# Substitutions in a minibinder against a Mycena DUF1857 protein

A proline in a surface loop marks this site on the target, a DUF1857-domain-containing protein from Mycena. Nonpolar side chains and several glutamates lie around it, and the 93-residue minibinder faced them mainly with helices 3 and 4. All structures and outcomes here were computed, and none was measured in an experiment.

Target sequence: MSSAFAATRPVNPPDAQPVLTEKHLWQGLEYRARNPALFLPNVPASKLITDGGNKIVQELTVENEERTETEVLTETIQAHPSTIMYHDVSNGLRIVTVMSRGAAGELLLTFSFANRELPASKPKPTPEEENARLGKVLEKTIAMFREMVSEGKL

Starting binder: SKKTVEEFRKEFFKKYKGKDLSPEEFSEKFIEALKELFEQNGKKLSKTHAEMYREVFLRKAKKYYKSDDKEEGFEEMEKSIKLKDNALEILLK

Predicted complex (target, then binder):
């Protein structure tokens, strides 16, 4: 059974310091795209195959919590600077990352996925549970970018 | 001389081999030791990475703690953590 969902979080919630700019956010996304092992707990390692700037092909070493073995997947990334990034994974997983702004001009980050395999042993999560889970992923990712900016790495 | 991630991991797993600690206790010991490694290298392990690696180690410790053969489970846990050596080296530099 496959699932799809999308969640959005503000990049700069109240009292955020330092404040992330659009440039910081996009540079962070580019860094994360090339260094998934630093951001994704279930991806201990990766290897770039080609890097054409806005098109990247890489191998991901991925751990499955239900098995003791790892597998190697191919990820193809297509980026449209400061707007949208597509991740196509060889297992069928599709991820889209979107930078956008709300009605008040506030910077927003959206993660979405399609064709994510759900374990047969677990009930299908509710939309509220998916939003909470994916929202935590968004918030942790943004927090990592904020730390990198404060350390002068972005 | 500065200790590499590989040297740190080998020393950590040697030090705690055979210890009767819960997965939670192992996880906290790992993070404390990792923070010391970063300090010895003149670096600070960020809060977000500390939280990430604590969760990673905790999940692995729980999985291998359930093994029928505890020694084999502990060795398998180290092999799993070894996969993260290169990522940790990037953070340490």
């Amino acid at each position: 059974m496959s699932s799809a969902f999308a969640a959005t979080r503000p990049v700069n919630p109240p009292d955020a310091q330092p404040v992330l700019t659009e440039k910081h956010l996009w540079q962070g996304l580019e860094y994360r795209a090339r260094n998934p092992a630093l951001f994704l707990p279930n991806v201990p390692a990766s290897k770039l195959i080609t890097d054409g700037g806005n098109k990247i092909v890489q191998e991901l070493t991925v751990e499955n919590e239900e098995r003791t073995e790892t597998e190697v997947l191919t990820e193809t990334i297509q980026a449209h600077p400061s707007t949208i990034m597509y991740h196509d994974v060889s297992n069928g997983l599709r991820i889209v990352t979107v930078m956008s702004r709300g009605a008040a001009g506030e910077l927003l980050l959206t993660f979405s996925f399609a064709n994510r395999e759900l374990p047969a042993s677990k009930p299908k999560p509710t939309p509220e549970e998916e939003n909470a889970r994916l929202g935590k992923v968004l918030e942790k990712t943004i927090a990592m970018f904020r730390e990198m900016v404060s350390e002068g790495k972005l | 001389s500065k200790k590499t991630v590989e040297e740190f991991r080998k020393e950590f797993f040697k030090k705690y081999k055979g210890k009767d600690l819960s997965p939670e206790e192992f996880s906290e010991k790992f993070i404390e030791a990792l923070k010391e490694l970063f300090e010895q290298n003149g670096k600070k392990l960020s809060k977000t990475h500390a939280e990430m690696y604590r969760e990673v180690f905790l999940r692995k410790a729980k999985k291998y703690y359930k093994s029928d053969d505890k020694e084999e489970g502990f060795e398998e846990m180290e092999k799993s953590i070894k996969l993260k050596d290169n990522a940790l080296e990037i953070l340490l530099k």

Each mutant was made from, and compared with, the baseline, meaning the best design up to that point.

## Helix 4 beside the target's Pro44 and Leu38

L83G removed a helix 4 leucine that rested on the target's Pro44. In silico, it lowered affinity. Glycine hardly reached the proline, so lost nonpolar contact was a likely cause, perhaps along with glycine's tendency to loosen helices.

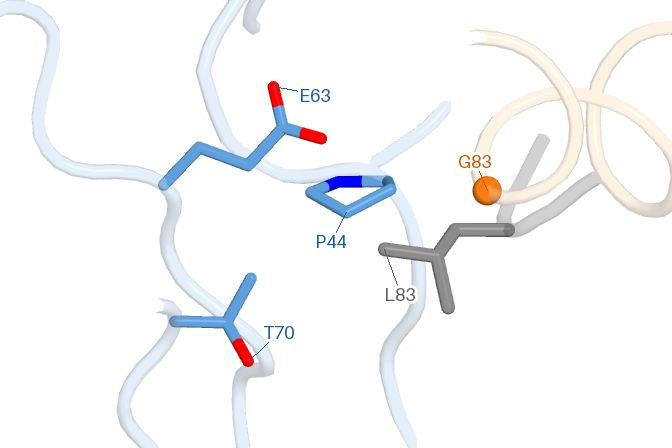
L83G near the target's Pro44, Glu63 and Thr70, with the old side chain gray, the new one orange and target residues blue. The close-ups each come from a single predicted structure, whose polar contacts are dashed; the text follows the consensus of the predictions, so the two can differ.

I90M replaced a helix 4 isoleucine lying against the target's Leu38. Judged against the baseline, it conferred about the same predicted binding. Methionine kept the contact, suggesting that either nonpolar shape suited this spot.

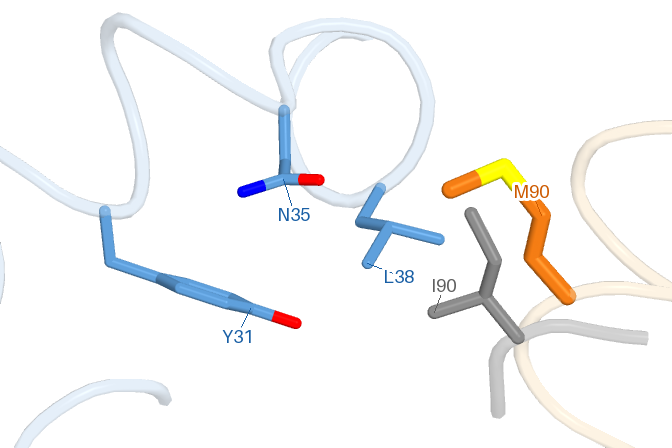
I90M with the target's Tyr31, Asn35 and Leu38.

A87W enlarged a helix 4 alanine that touched the target's Ala37. The modelled outcome for target engagement was a large loss. Tryptophan hydrogen-bonded to the Ala37 backbone and lay against Ala37 and Leu38, but the binder's Thr48 lost its packing on the target's Ala143 and Glu147. The bulky ring may have shifted the whole binder.

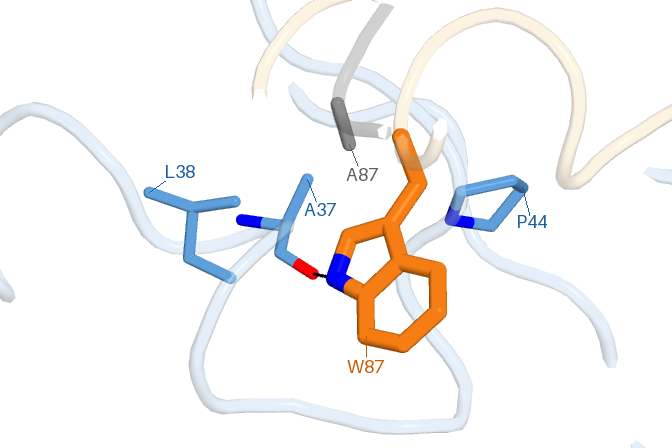
A87W with the target's Ala37, Leu38 and Pro44.

## Helix 3 and neighbouring helix 4 positions

M52L changed a helix 3 methionine nestled against the target's Phe39, Pro41 and Met144. In silico, affinity stayed about level. Leucine kept Phe39 and Pro41 but gave up Met144, which the binder's His49 now touched, possibly compensating.

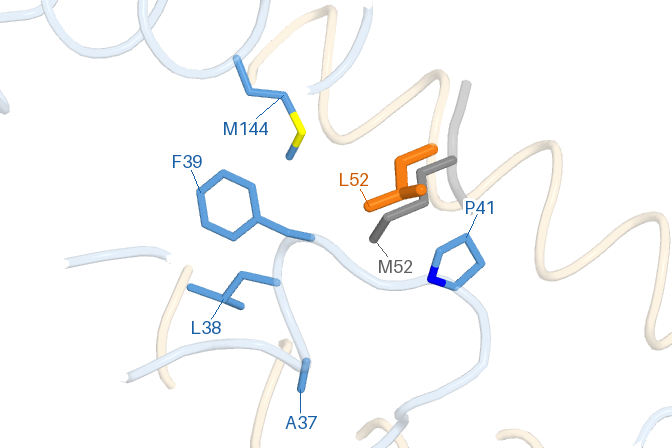
M52L with the target's Phe39, Pro41 and Met144.

T48P replaced a helix 3 threonine that contacted the target's Ala143, Met144 and Glu147 and hydrogen-bonded to Glu147 through both backbone and side chain. Predicted binding was essentially that of the baseline. Proline still met Ala143 and Met144, but the Glu147 hydrogen bonds disappeared, as did the one from the binder's Ser46. New packing by Ser46 on Glu147 and His49 on Met144 may have offset this.

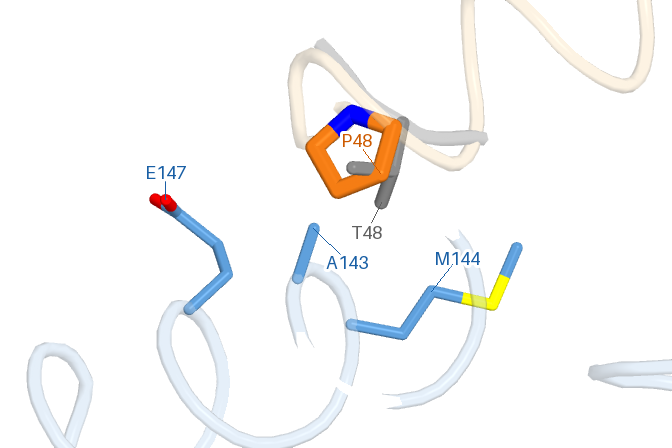
T48P with the target's Ala143, Met144 and Glu147.

M52E/K60R/L91I altered that same methionine, a helix 3 lysine salt-bridged to the target's Glu63, and a helix 4 leucine on the target's Leu38. The computed result was a severe loss of engagement. No reliable binding arrangement emerged. Placing a carboxylate in a nonpolar patch was a plausible cause, but no substitution was tested alone.

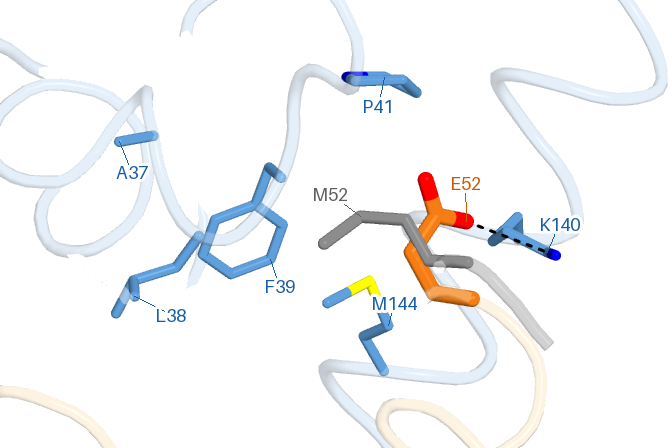
M52E with the target's Phe39, Pro41, Lys140 and Met144.

H49Y/R59Q/L91F replaced a helix 3 histidine hydrogen-bonded to the target's Leu38 backbone, a helix 3 arginine paired with the target's Glu65, and the leucine touching Leu38. Predicted affinity fell steeply. The binder could not be placed with confidence, leaving no contacts to interpret. Crowding around Leu38 and loss of the charge pair were both possible causes.

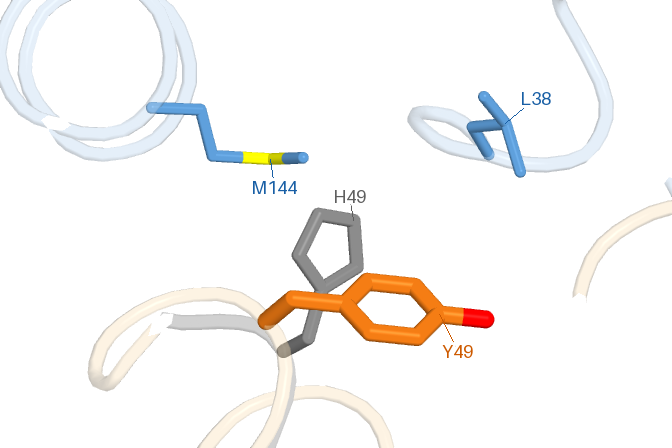
H49Y with the target's Leu38 and Met144.

T48S trimmed a methyl group from the threonine facing the target's Ala143, Met144 and Glu147. Against the baseline, it conferred improved predicted binding and was carried forward. Serine retained the Glu147 hydrogen bonds but packed only on Met144, which the binder's His49 also reached. A smaller side chain that kept its hydroxyl may have seated the helix better, although the His49 contact had also appeared in neutral mutants.

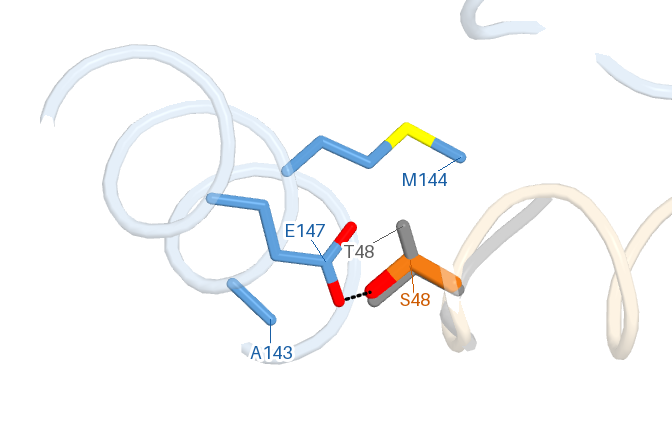
T48S with the target's Ala143, Met144 and Glu147.

## Charged side chains and the binder's N-terminus

E55S removed a helix 3 glutamate that, in the T48S baseline, formed a salt bridge with the target's Lys140. Modelled engagement showed no real change. Serine made no lasting target contact, so the bridge probably contributed little, as is common for charge pairs exposed to water.

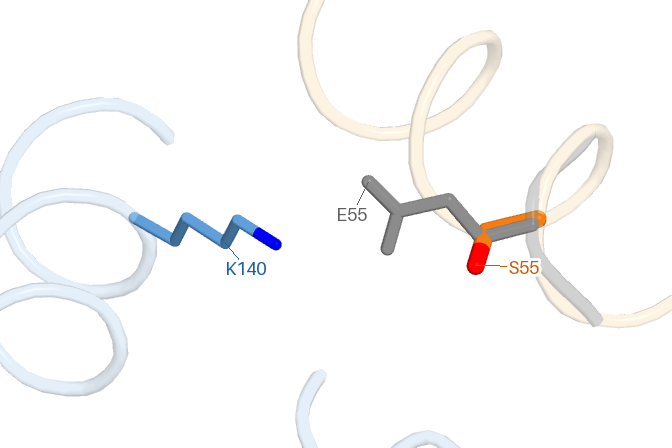
E55S with the target's Lys140.

K60Q neutralised the lysine paired with the target's Glu63. In silico, affinity held roughly steady. Glutamine only grazed Glu63, while the binder's Lys84 took up the salt bridge and released its hydrogen bond to the target's Pro41 backbone. One cation apparently stood in for another.

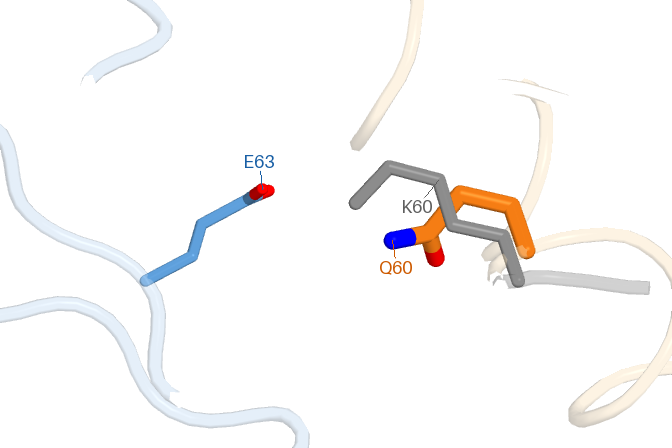
K60Q with the target's Glu63.

K84R exchanged a helix 4 lysine that hydrogen-bonded to the target's Pro41 backbone and lay on Pro44. Predicted binding improved greatly over the baseline, and the substitution was kept alongside T48S. Arginine preserved both interactions and added a salt bridge to the target's Glu63. Its broad guanidinium group could probably serve the backbone and the carboxylate together, whereas lysine had engaged one or the other.

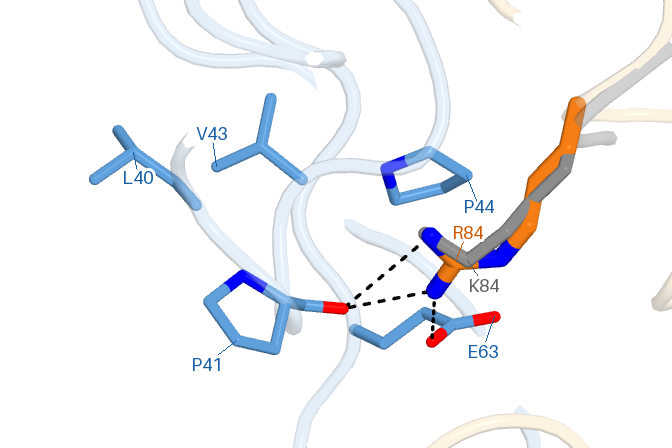
K84R with the target's Pro41, Pro44 and Glu63.

S1G changed the binder's first residue, a loop serine with no steady hold on the target. The computed effect on engagement was negligible. Glycine likewise made no contact, as expected so far from the site, though the binder's Ala87 slipped off the target's Ala37.

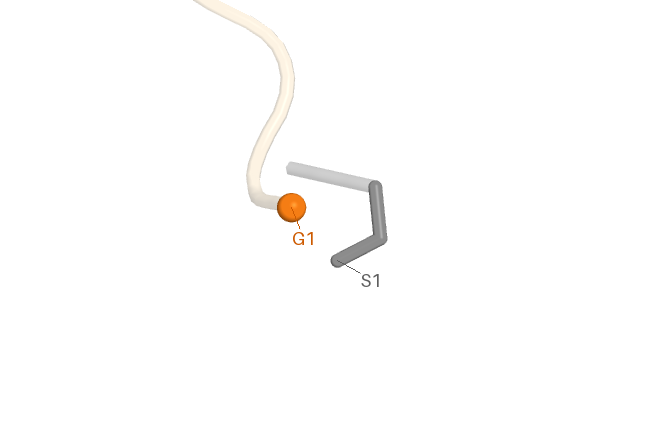
S1G, with no target residue near enough to be drawn.

## Around the target's Glu63 and the loop that follows

K60L/L83V/R84N replaced the lysine and arginine paired with the target's Glu63, along with the leucine on Pro44. In silico, it reduced affinity. Val83 and Asn84 still touched Pro44, but Leu60 lost contact, and Asn84 bonded to neither Glu63 nor the Pro41 backbone. The binder's Arg59 picked up Glu63, apparently without making up the difference. Losing Arg84 was a likely contributor, though this mutant could not separate the effects.

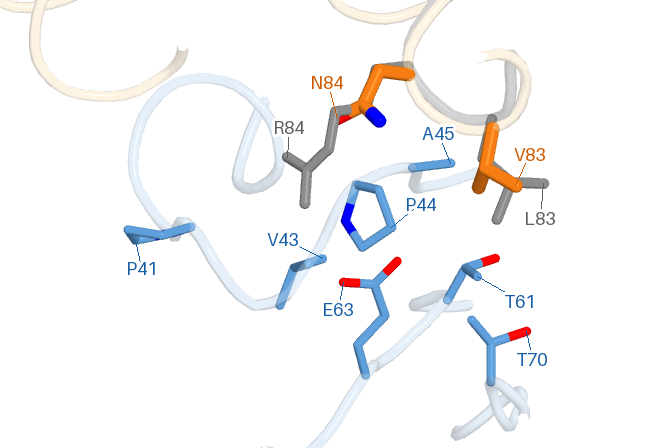
R84N and L83V with the target's Pro41, Pro44 and Glu63.

K63R/Y65E/K93Q changed a helix 3 lysine that hydrogen-bonded to the target's Arg67 backbone and touched Thr68. The other sites, a helix 3 tyrosine and the C-terminal lysine, had no steady target contacts. The mutant gave better predicted binding than the baseline, and all three substitutions were carried forward. The binder's Arg63 hydrogen-bonded to the backbone of the target's Glu65 and lay along Arg67 and Thr68, while the other new residues stayed clear of the target. A closer fit to this loop may have helped, but so might changes in the binder's charge or stability.

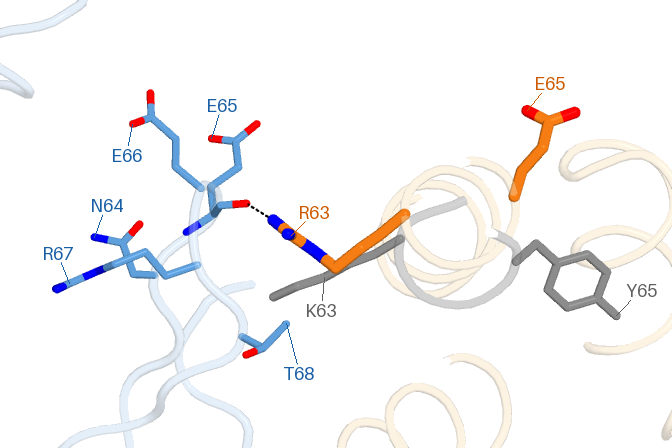
K63R and Y65E with the target's Glu65, Arg67 and Thr68.

K60A shortened the lysine that still bridged to the target's Glu63. The outcome for modelled engagement was little or no change. Alanine made no steady contact, and the binder's Arg63 formed a salt bridge to Glu63 instead. As with K60Q, a neighbouring cation seemed to cover the gap.

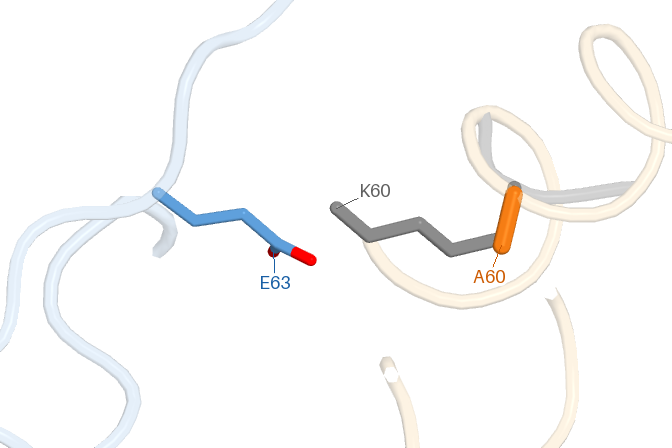
K60A with the target's Glu63.

V56A/S80E/A87V altered a helix 3 valine on the target's Pro41, a helix 4 serine hydrogen-bonded to its Glu63, and the alanine that now only brushed its Ala37, Leu38 and Pro44. Computed affinity dropped sharply. Ala56 lost Pro41, Glu80 brought negative charge close to Glu63, and Val87 pressed against Ala37 and Leu38. Lost packing, repulsion and crowding could each have contributed.

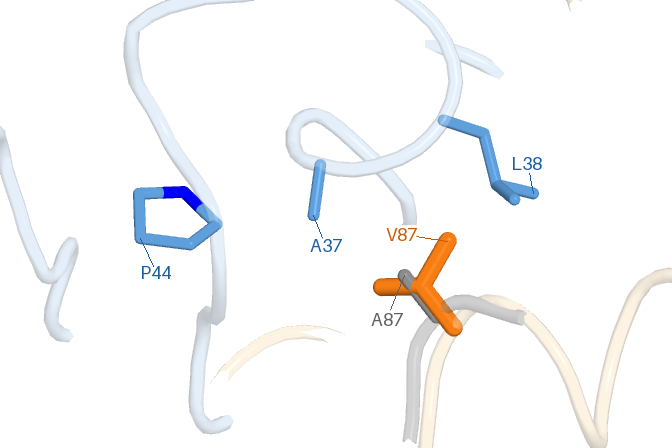
A87V with the target's Ala37, Leu38 and Pro44.

R84V replaced the arginine linking the target's Pro41 backbone, Pro44 and Glu63. Relative to the baseline, it conferred diminished predicted binding. Valine kept only the Pro44 contact, although the binder's Tyr53 gained a hydrogen bond to the target's Ala37 backbone. Since asparagine had shed the same polar links, packing alone seemed insufficient here.

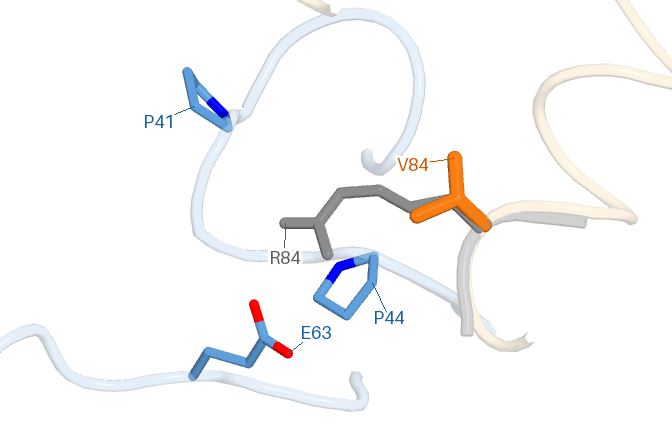
R84V with the target's Pro41, Pro44 and Glu63.

## What the target wants from a binder

The best design carried T48S/K63R/Y65E/K84R/K93Q. It was predicted to bind far better than the starting binder, with a confidently modelled interface.

Final binder: SKKTVEEFRKEFFKKYKGKDLSPEEFSEKFIEALKELFEQNGKKLSKSHAEMYREVFLRKAKRYEKSDDKEEGFEEMEKSIKLRDNALEILLQ

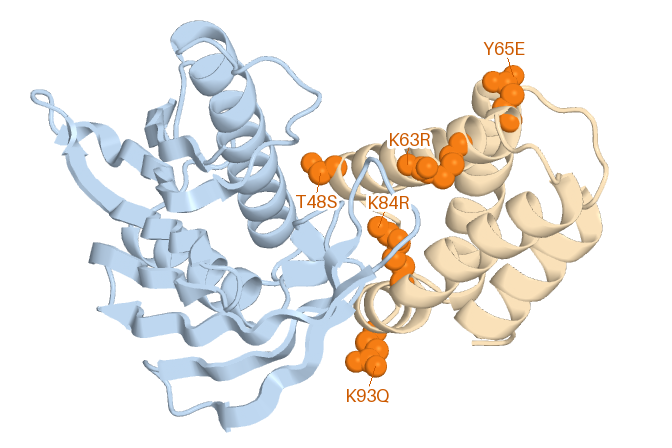
The final complex, with the target pale blue, the binder pale orange and side chains that differ from the start as orange spheres.

The predictions most clearly favored arginine at binder position 84, spanning the target's Pro41 backbone, Pro44 and Glu63. They also favored a small hydroxyl side chain at 48, facing the target's Glu147. Arginine at 63 suited the loop from the target's Glu65 to Thr68, although its benefit was never isolated.

Nonpolar binder residues carried the modelled core: methionine or leucine at 52 against the target's Phe39 and Pro41, Val56 on Pro41, Leu83 on Pro44 and Leu91 on Leu38, with His49 bonded to the Leu38 backbone. The binder's Glu55 and Lys60 were each dispensable, the latter with another cation nearby to meet Glu63.

The predictions disfavored glycine at binder position 83, tryptophan at 87 and a short, uncharged side chain at 84. On the weaker evidence of combined substitutions, they also argued against acidic residues at 52 or 80, shrinking Val56, and larger rings at 49 and 91.